Editing a minibinder against a Bacillus haynesii site-specific integrase

The binder covered a mostly helical surface of the Bacillus haynesii site-specific integrase, where leucines and an isoleucine lay among glutamines and acidic side chains, with loops alongside. The binder itself was a three-helix protein of 65 residues. All structures and effects described here came from computation, and none was measured by experiment.

Target sequence: MLKTKKFLGRRATDQEIKILLSLLDLTDFVQLRDATALLLMYKTGMRVGMLANLKEEHIDFNGELLRLTGEIVKNREPLLLPFDETLAQLLSVLVNKNDEIRRTYKKDNKFVFLTKYGNQIATGPSNNNIQKRLNRYAREYGLRI

Starting binder, the first parent sequence: MLREEAEKLIKEIKEQREKNAKYLNEKGRKKFEELLKKIREKMRNAAGDIEDKLFLEIEPRIVKI

Co-folded model of the target and the binder:
Amino acid sequence: MLKTKKFLGRRATDQEIKILLSLLDLTDFVQLRDATALLLMYKTGMRVGMLANLKEEHIDFNGELLRLTGEIVKNREPLLLPFDETLAQLLSVLVNKNDEIRRTYKKDNKFVFLTKYGNQIATGPSNNNIQKRLNRYAREYGLRI
Amino acid sequence: MLREEAEKLIKEIKEQREKNAKYLNEKGRKKFEELLKKIREKMRNAAGDIEDKLFLEIEPRIVKI
């Protein structure tokens, strides 16, 4: 069972996640990406390493699920992870914004989670800037964990 | 039509954020107010921009999960 305990110190409650999401400005690309990542990890238990390797080919919008096959699962069984309408809308908006960023900085990858310059986000546990940023927001705004 | 929906969405966002304000410090409560202002401004300016409209429809759903 995947957990978010290091993310917010201990296992985050539904209310803590909801409140943190409501503090993010979805008109800002970095905050939109972080909100999508937070909700995806919360709903599916996906770890940041797999998140960083997620590509547009893994998103089945019509089926409302992620199809995690091939290299992303490293010879393990394929994973099919359903997502709800809220996460589908976030993913759709993020993917469209990603296309704009990749055009601006002339990138040709298909990763779902990009830096603001269109590169794949860091894949190592010690380089998880999304979780570090979300923890900073929680601490800064007084959200108790 | 859209005006009535926008007013309903703003009211829901405001109510949810007021309900949750007690869990935040003063800086967090100020952030809620800043975001509400931005959402209201986007709703006034969003006629015709489909991505902005979809974006604003997401915000109330996020705060309701």

The first candidate combined Y23K and K31R. Binder Tyr23, in helix 1, hydrogen-bonded to target Gln15 and lay against Ile19; binder Lys31, in helix 2, rested on target Leu23 and Tyr141. Of the two sequences, the parent was by far the better predicted binder. The candidate had no reliable pose. Losing the aromatic ring or enlarging the lysine's tip could each have been responsible.

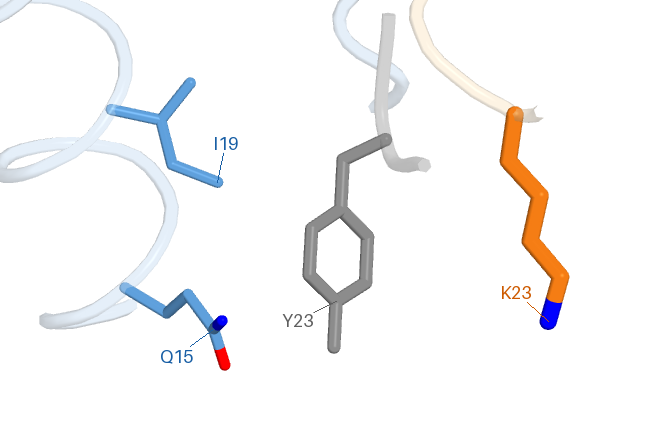
Y23K laid onto the parent's pose near target Gln15 and Ile19, with the old side chain gray, the new one orange and target residues blue. Only one of the repeated predictions is pictured each time, with dashes for its possible hydrogen bonds; the description keeps to bonds found in a majority of the models.

K31E and L35I altered Lys31 and nearby binder Leu35, which touched target Leu23 and Asp25. Binding was modelled for the pair, which hurt it badly. No dependable complex emerged, perhaps because glutamate put negative charge near target Asp25, or because isoleucine fitted differently.

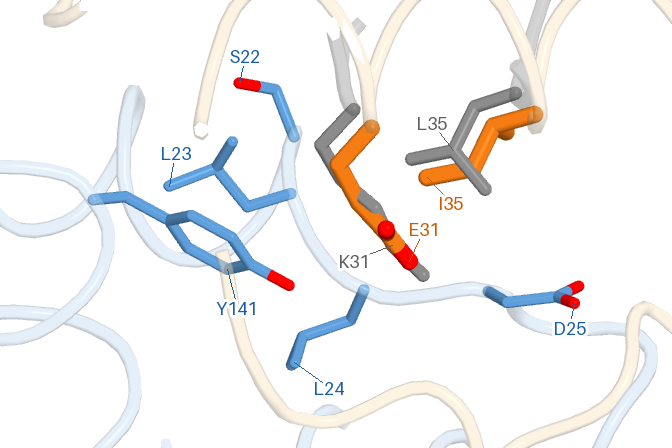
K31E and L35I laid onto the parent's pose near target Leu23, Asp25 and Tyr141.

R61K changed a helix 3 arginine that formed a salt bridge with target Glu85 and leaned on Thr86. Computed against the parent sequence, the outcome was positive for binding. Lys61 kept the salt bridge and added a hydrogen bond to target Gln89, suggesting that the smaller cation suited both partners. Elsewhere, binder Lys31 gained a hydrogen bond to target Gln31, while binder Lys38 lost one to target Thr27. R61K was carried forward.

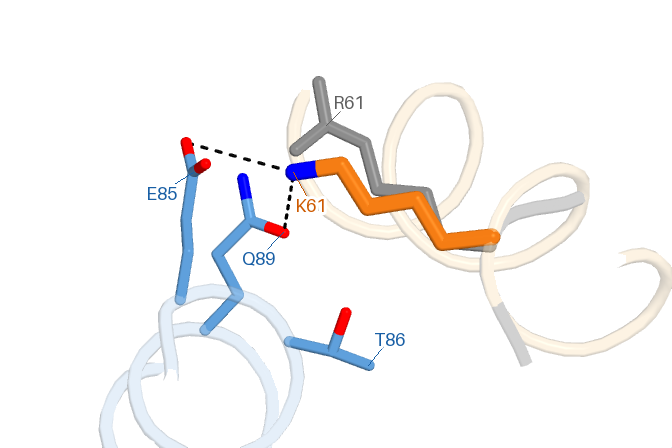
R61K beside target Glu85, Thr86 and Gln89.

M1S and N25S came next. Binder Met1 had no stable contact, whereas binder Asn25, in the loop after helix 1, hydrogen-bonded to the backbone of target Glu140 and Tyr141 and touched Gly142. The predicted effect on binding was strongly unfavorable. The binder could not be placed with confidence; serine was possibly too short to stand in for the asparagine amide.

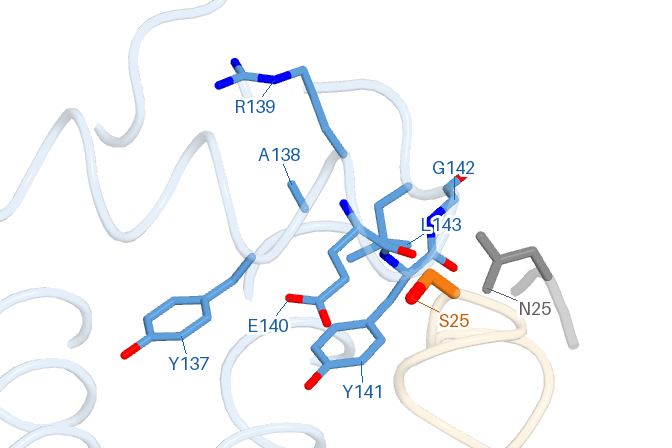
N25S laid onto the parent's pose near target Glu140, Tyr141 and Gly142.

E34R changed a helix 2 residue without lasting contacts, and I65M changed the terminal residue, which touched target Lys18 and Leu39 and made a backbone hydrogen bond to Lys18. Together they were expected to strengthen the complex. Neither position changed partners, so local contacts did not explain the gain. Farther off, binder Tyr23 reached target Arg144 and binder Lys38 regained its bond to target Thr27, although helix 3 lost some packing. Both edits entered the parent sequence.

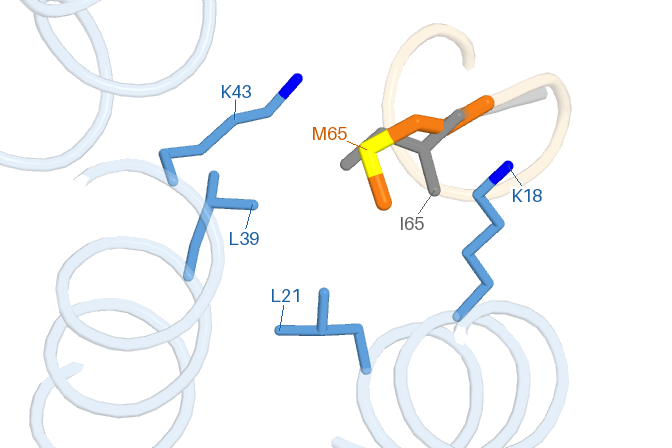
I65M beside target Lys18 and Leu39.

K31D and K61L replaced two lysines. Binder Lys31 now hydrogen-bonded to target Gln31, Tyr141 and the Leu23 backbone, and binder Lys61 engaged target Glu85, Thr86 and Gln89. The parent sequence was much the better predicted binder. The candidate's pose was uncertain, plausibly because neither replacement could reproduce a lysine's charge or donate its side-chain hydrogen bonds.

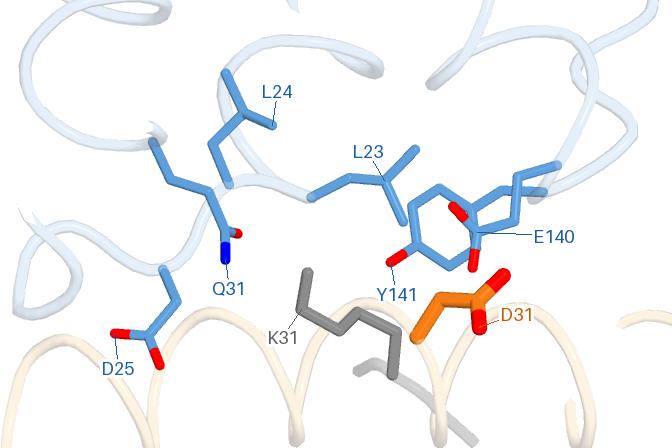
K31D laid onto the parent's pose near target Leu23, Asp25 and Gln31.

K31L, at the same hydrogen-bonding lysine, was paired with K42L, at a helix 2 position without steady contacts. In the model, these edits hurt binding severely. No trustworthy pose remained. Leucine offered hydrocarbon but no amine, which suggested that packing alone was insufficient at position 31, though K42L might have contributed.

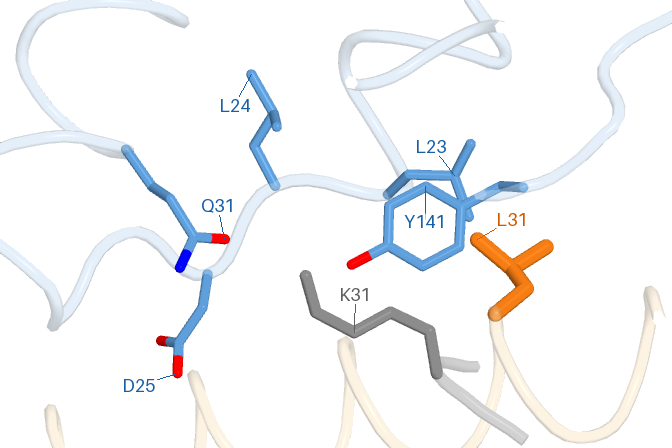
K31L laid onto the parent's pose near target Leu23, Gln31 and Tyr141.

K38F and I50L involved binder Lys38 in helix 2, salt-bridged to target Asp25 and hydrogen-bonded to Thr27, and binder Ile50 in helix 3, against target Val93 and Asn96. The computed outcome was sharply negative for binding. The complex lacked a reliable arrangement. Phenylalanine could supply neither polar interaction, a likely cost, but its effect was not separated from that of I50L.

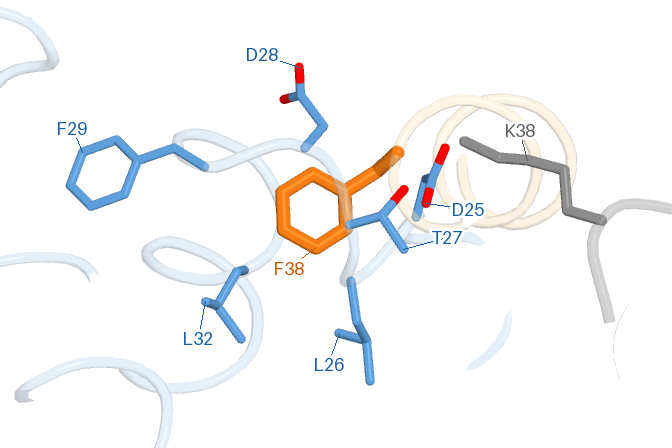
K38F laid onto the parent's pose near target Asp25 and Thr27.

R17Y changed a helix 1 arginine that hydrogen-bonded to the backbone of target Ser22, and L54I a helix 3 leucine against target Leu26 and Val93. Their predicted effect on binding was favorable. Tyr17 made no consistent contact, while Ile54 touched target Leu26 and Thr27. Binder Leu24, Ile58 and Ile62 gained packing on target Ile19, Leu26 and Ser22, respectively, and binder Tyr23 left target Arg144 and Ile145. Better seating of the helices may have outweighed the losses. Both edits were kept.

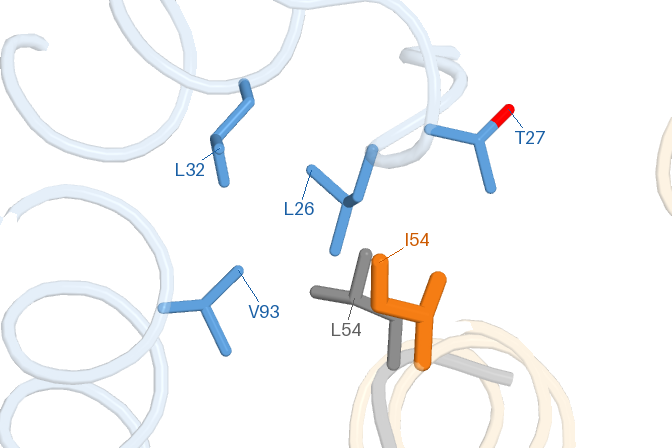
L54I beside target Leu26, Thr27 and Val93.

K27E reversed the charge of a helix 2 residue that by then only grazed target Glu140 and Tyr141. It was expected to leave the complex about as strong as before. Glu27 made equally faint contact, so charge probably mattered little at this edge. The parent sequence was retained.

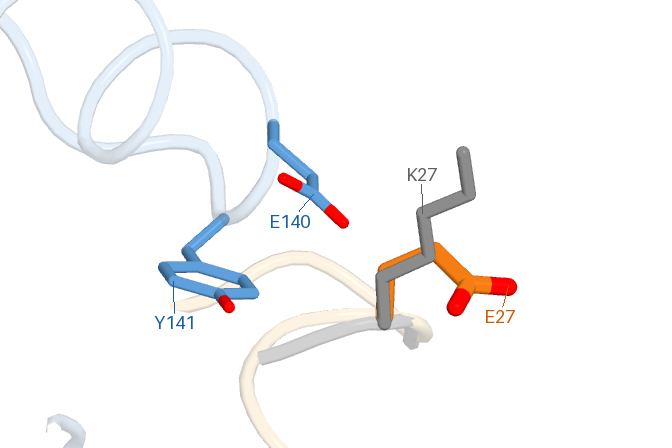
K27E beside target Glu140 and Tyr141.

Y17Q and K31L changed the non-contacting binder Tyr17 and binder Lys31, still bonded to target Gln31 and the Leu23 backbone. The parent sequence was predicted to bind far better. Again no confident placement was found. Seeing this with a different companion edit strengthened the inference that position 31 needed its lysine.

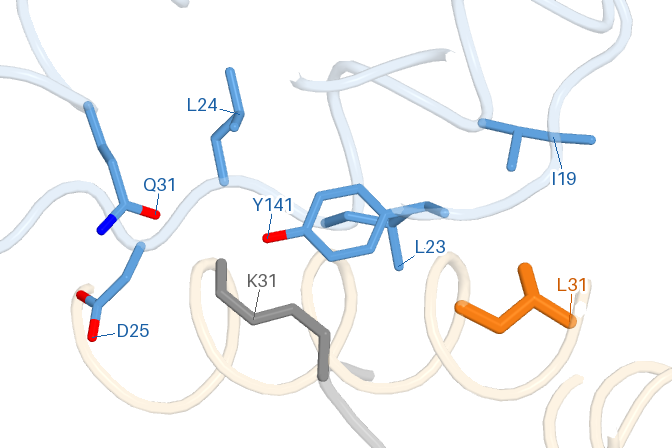
K31L laid onto the parent's pose near target Ile19, Leu23 and Gln31.

N20M and F32Y edited binder Asn20 in helix 1, against target Ile19, and binder Phe32 in helix 2, against target Leu23. The pair hurt modelled binding. Met20 added contact with target Ser22 and Tyr32 stayed on Leu23, so the contacts offered no clear explanation. A hydroxyl may have been unwelcome beside the leucine.

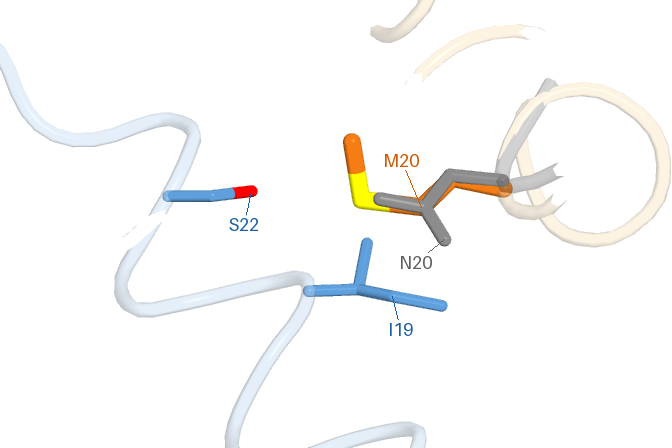
N20M beside target Ile19 and Ser22.

N20M was then combined with F55L, at a helix 3 phenylalanine resting on target Thr27. Computed against the parent sequence, the outcome was strongly negative for binding. Met20 spread over target Ile19, Ser22 and Leu23, and Leu55 met target Leu26, Leu32 and Val93. However, binder Lys31 lost its bond to the target backbone, and binder Ile50 and Lys53 left target Val93 and Gln89. The new packing may have displaced more useful contacts.

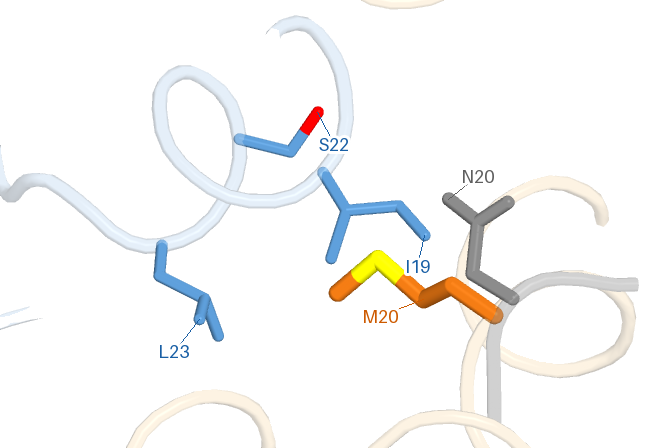
N20M beside target Ile19, Ser22 and Leu23.

N25S returned alongside K37R. Binder Asn25 still held the target backbone at Glu140 and Tyr141, while binder Lys37 in helix 2 had no regular partner. The predicted effect was highly unfavorable, with no reliable pose. Both companions of N25S had been at non-contacting positions, making loss of the asparagine the likeliest cause.

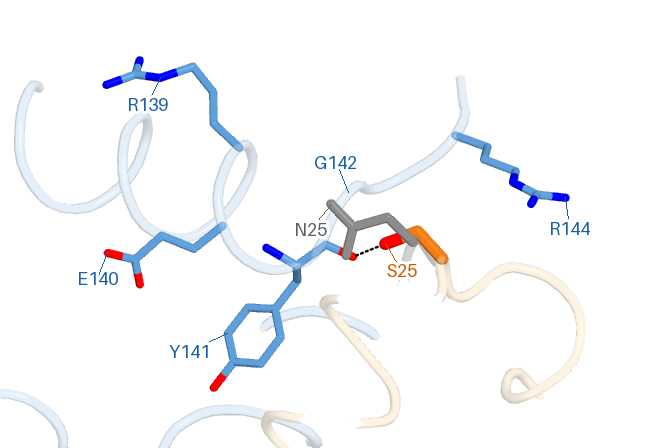
N25S laid onto the parent's pose near target Glu140, Tyr141 and Arg144.

K27Y and E51H changed binder Lys27, marginally touching target Glu140 and Tyr141, and binder Glu51 in helix 3, against target Thr27. They were expected to weaken the complex greatly. Tyr27 settled on both its target neighbors, but His51 had no stable contact and binder Leu24 left target Ile19. The bulky ring may have shifted the adjacent loop, or losing Glu51 may have mattered more.

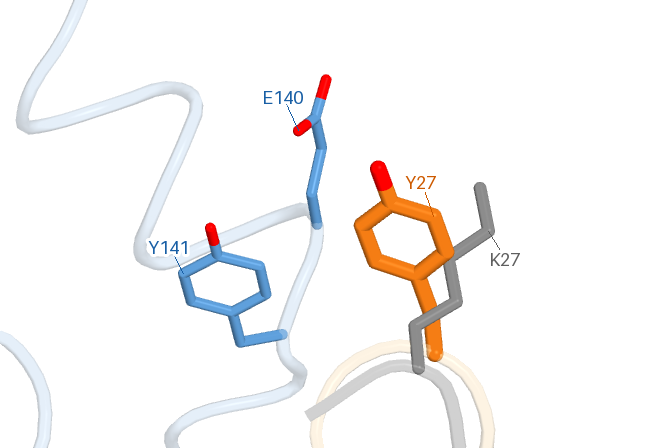
K27Y beside target Glu140 and Tyr141.

K42L and E59A replaced the non-contacting binder Lys42 and binder Glu59 in helix 3, which brushed target Ser22, Leu24 and Leu26. The parent sequence was the better predicted binder by a wide margin. Leu42 scarcely reached target Thr27 and Ala59 had no steady partner. Binder Lys38 gained contacts with target Asp25 and Thr27, but binder Ile50, Glu51 and Lys53 lost theirs, suggesting that helix 3 had shifted.

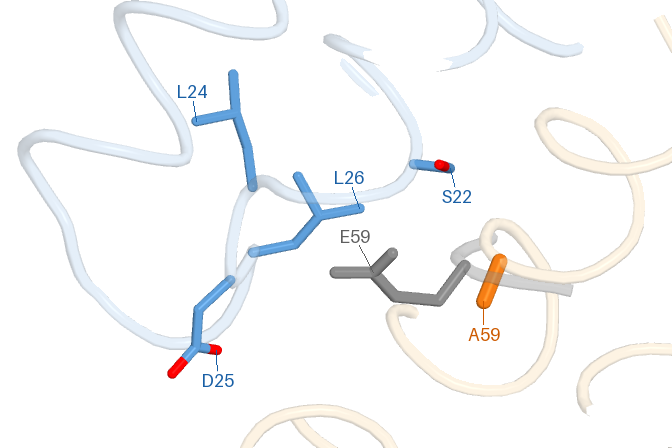
E59A beside target Ser22, Leu24 and Leu26.

The best design carried R17Y, E34R, L54I, R61K and I65M. It had a confidently modelled interface and was predicted to bind far better than the start.

Final binder: MLREEAEKLIKEIKEQYEKNAKYLNEKGRKKFERLLKKIREKMRNAAGDIEDKIFLEIEPKIVKM

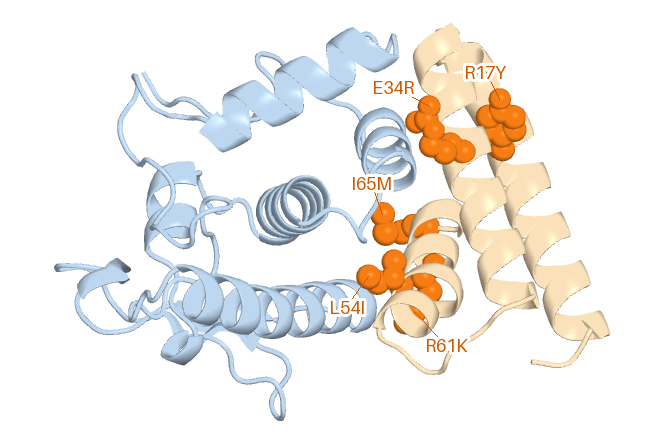
The final complex, with the target pale blue, the binder pale orange and side chains that differ from the start as orange spheres.

The predictions favored hydrophobic packing held in place by specific polar contacts. Binder Tyr23, Leu24, Phe32 and Leu35 covered target Ile19 and Leu23, while binder Ile50, Ile54, Ile58 and Ile62 ran along target Val93, Leu26, Leu90 and Leu21. Among polar positions, the predictions favored asparagine at binder position 25 for the target's Glu140 and Tyr141 backbone, lysine at 31 for target Gln31 and the Leu23 backbone, and lysine at 38 for target Asp25. Lysine at 61, facing target Glu85 and Gln89, was the only improvement isolated as a single edit.

Binder position 27 tolerated either charge. The predictions argued most consistently against replacing binder Lys31, even with arginine, or shortening binder Asn25, and also disfavored methionine at 20, although each was tested only with other edits. Extra packing at one position was no guarantee of better predicted binding, particularly when helix 3 lost its contacts with target Gln89 and Val93.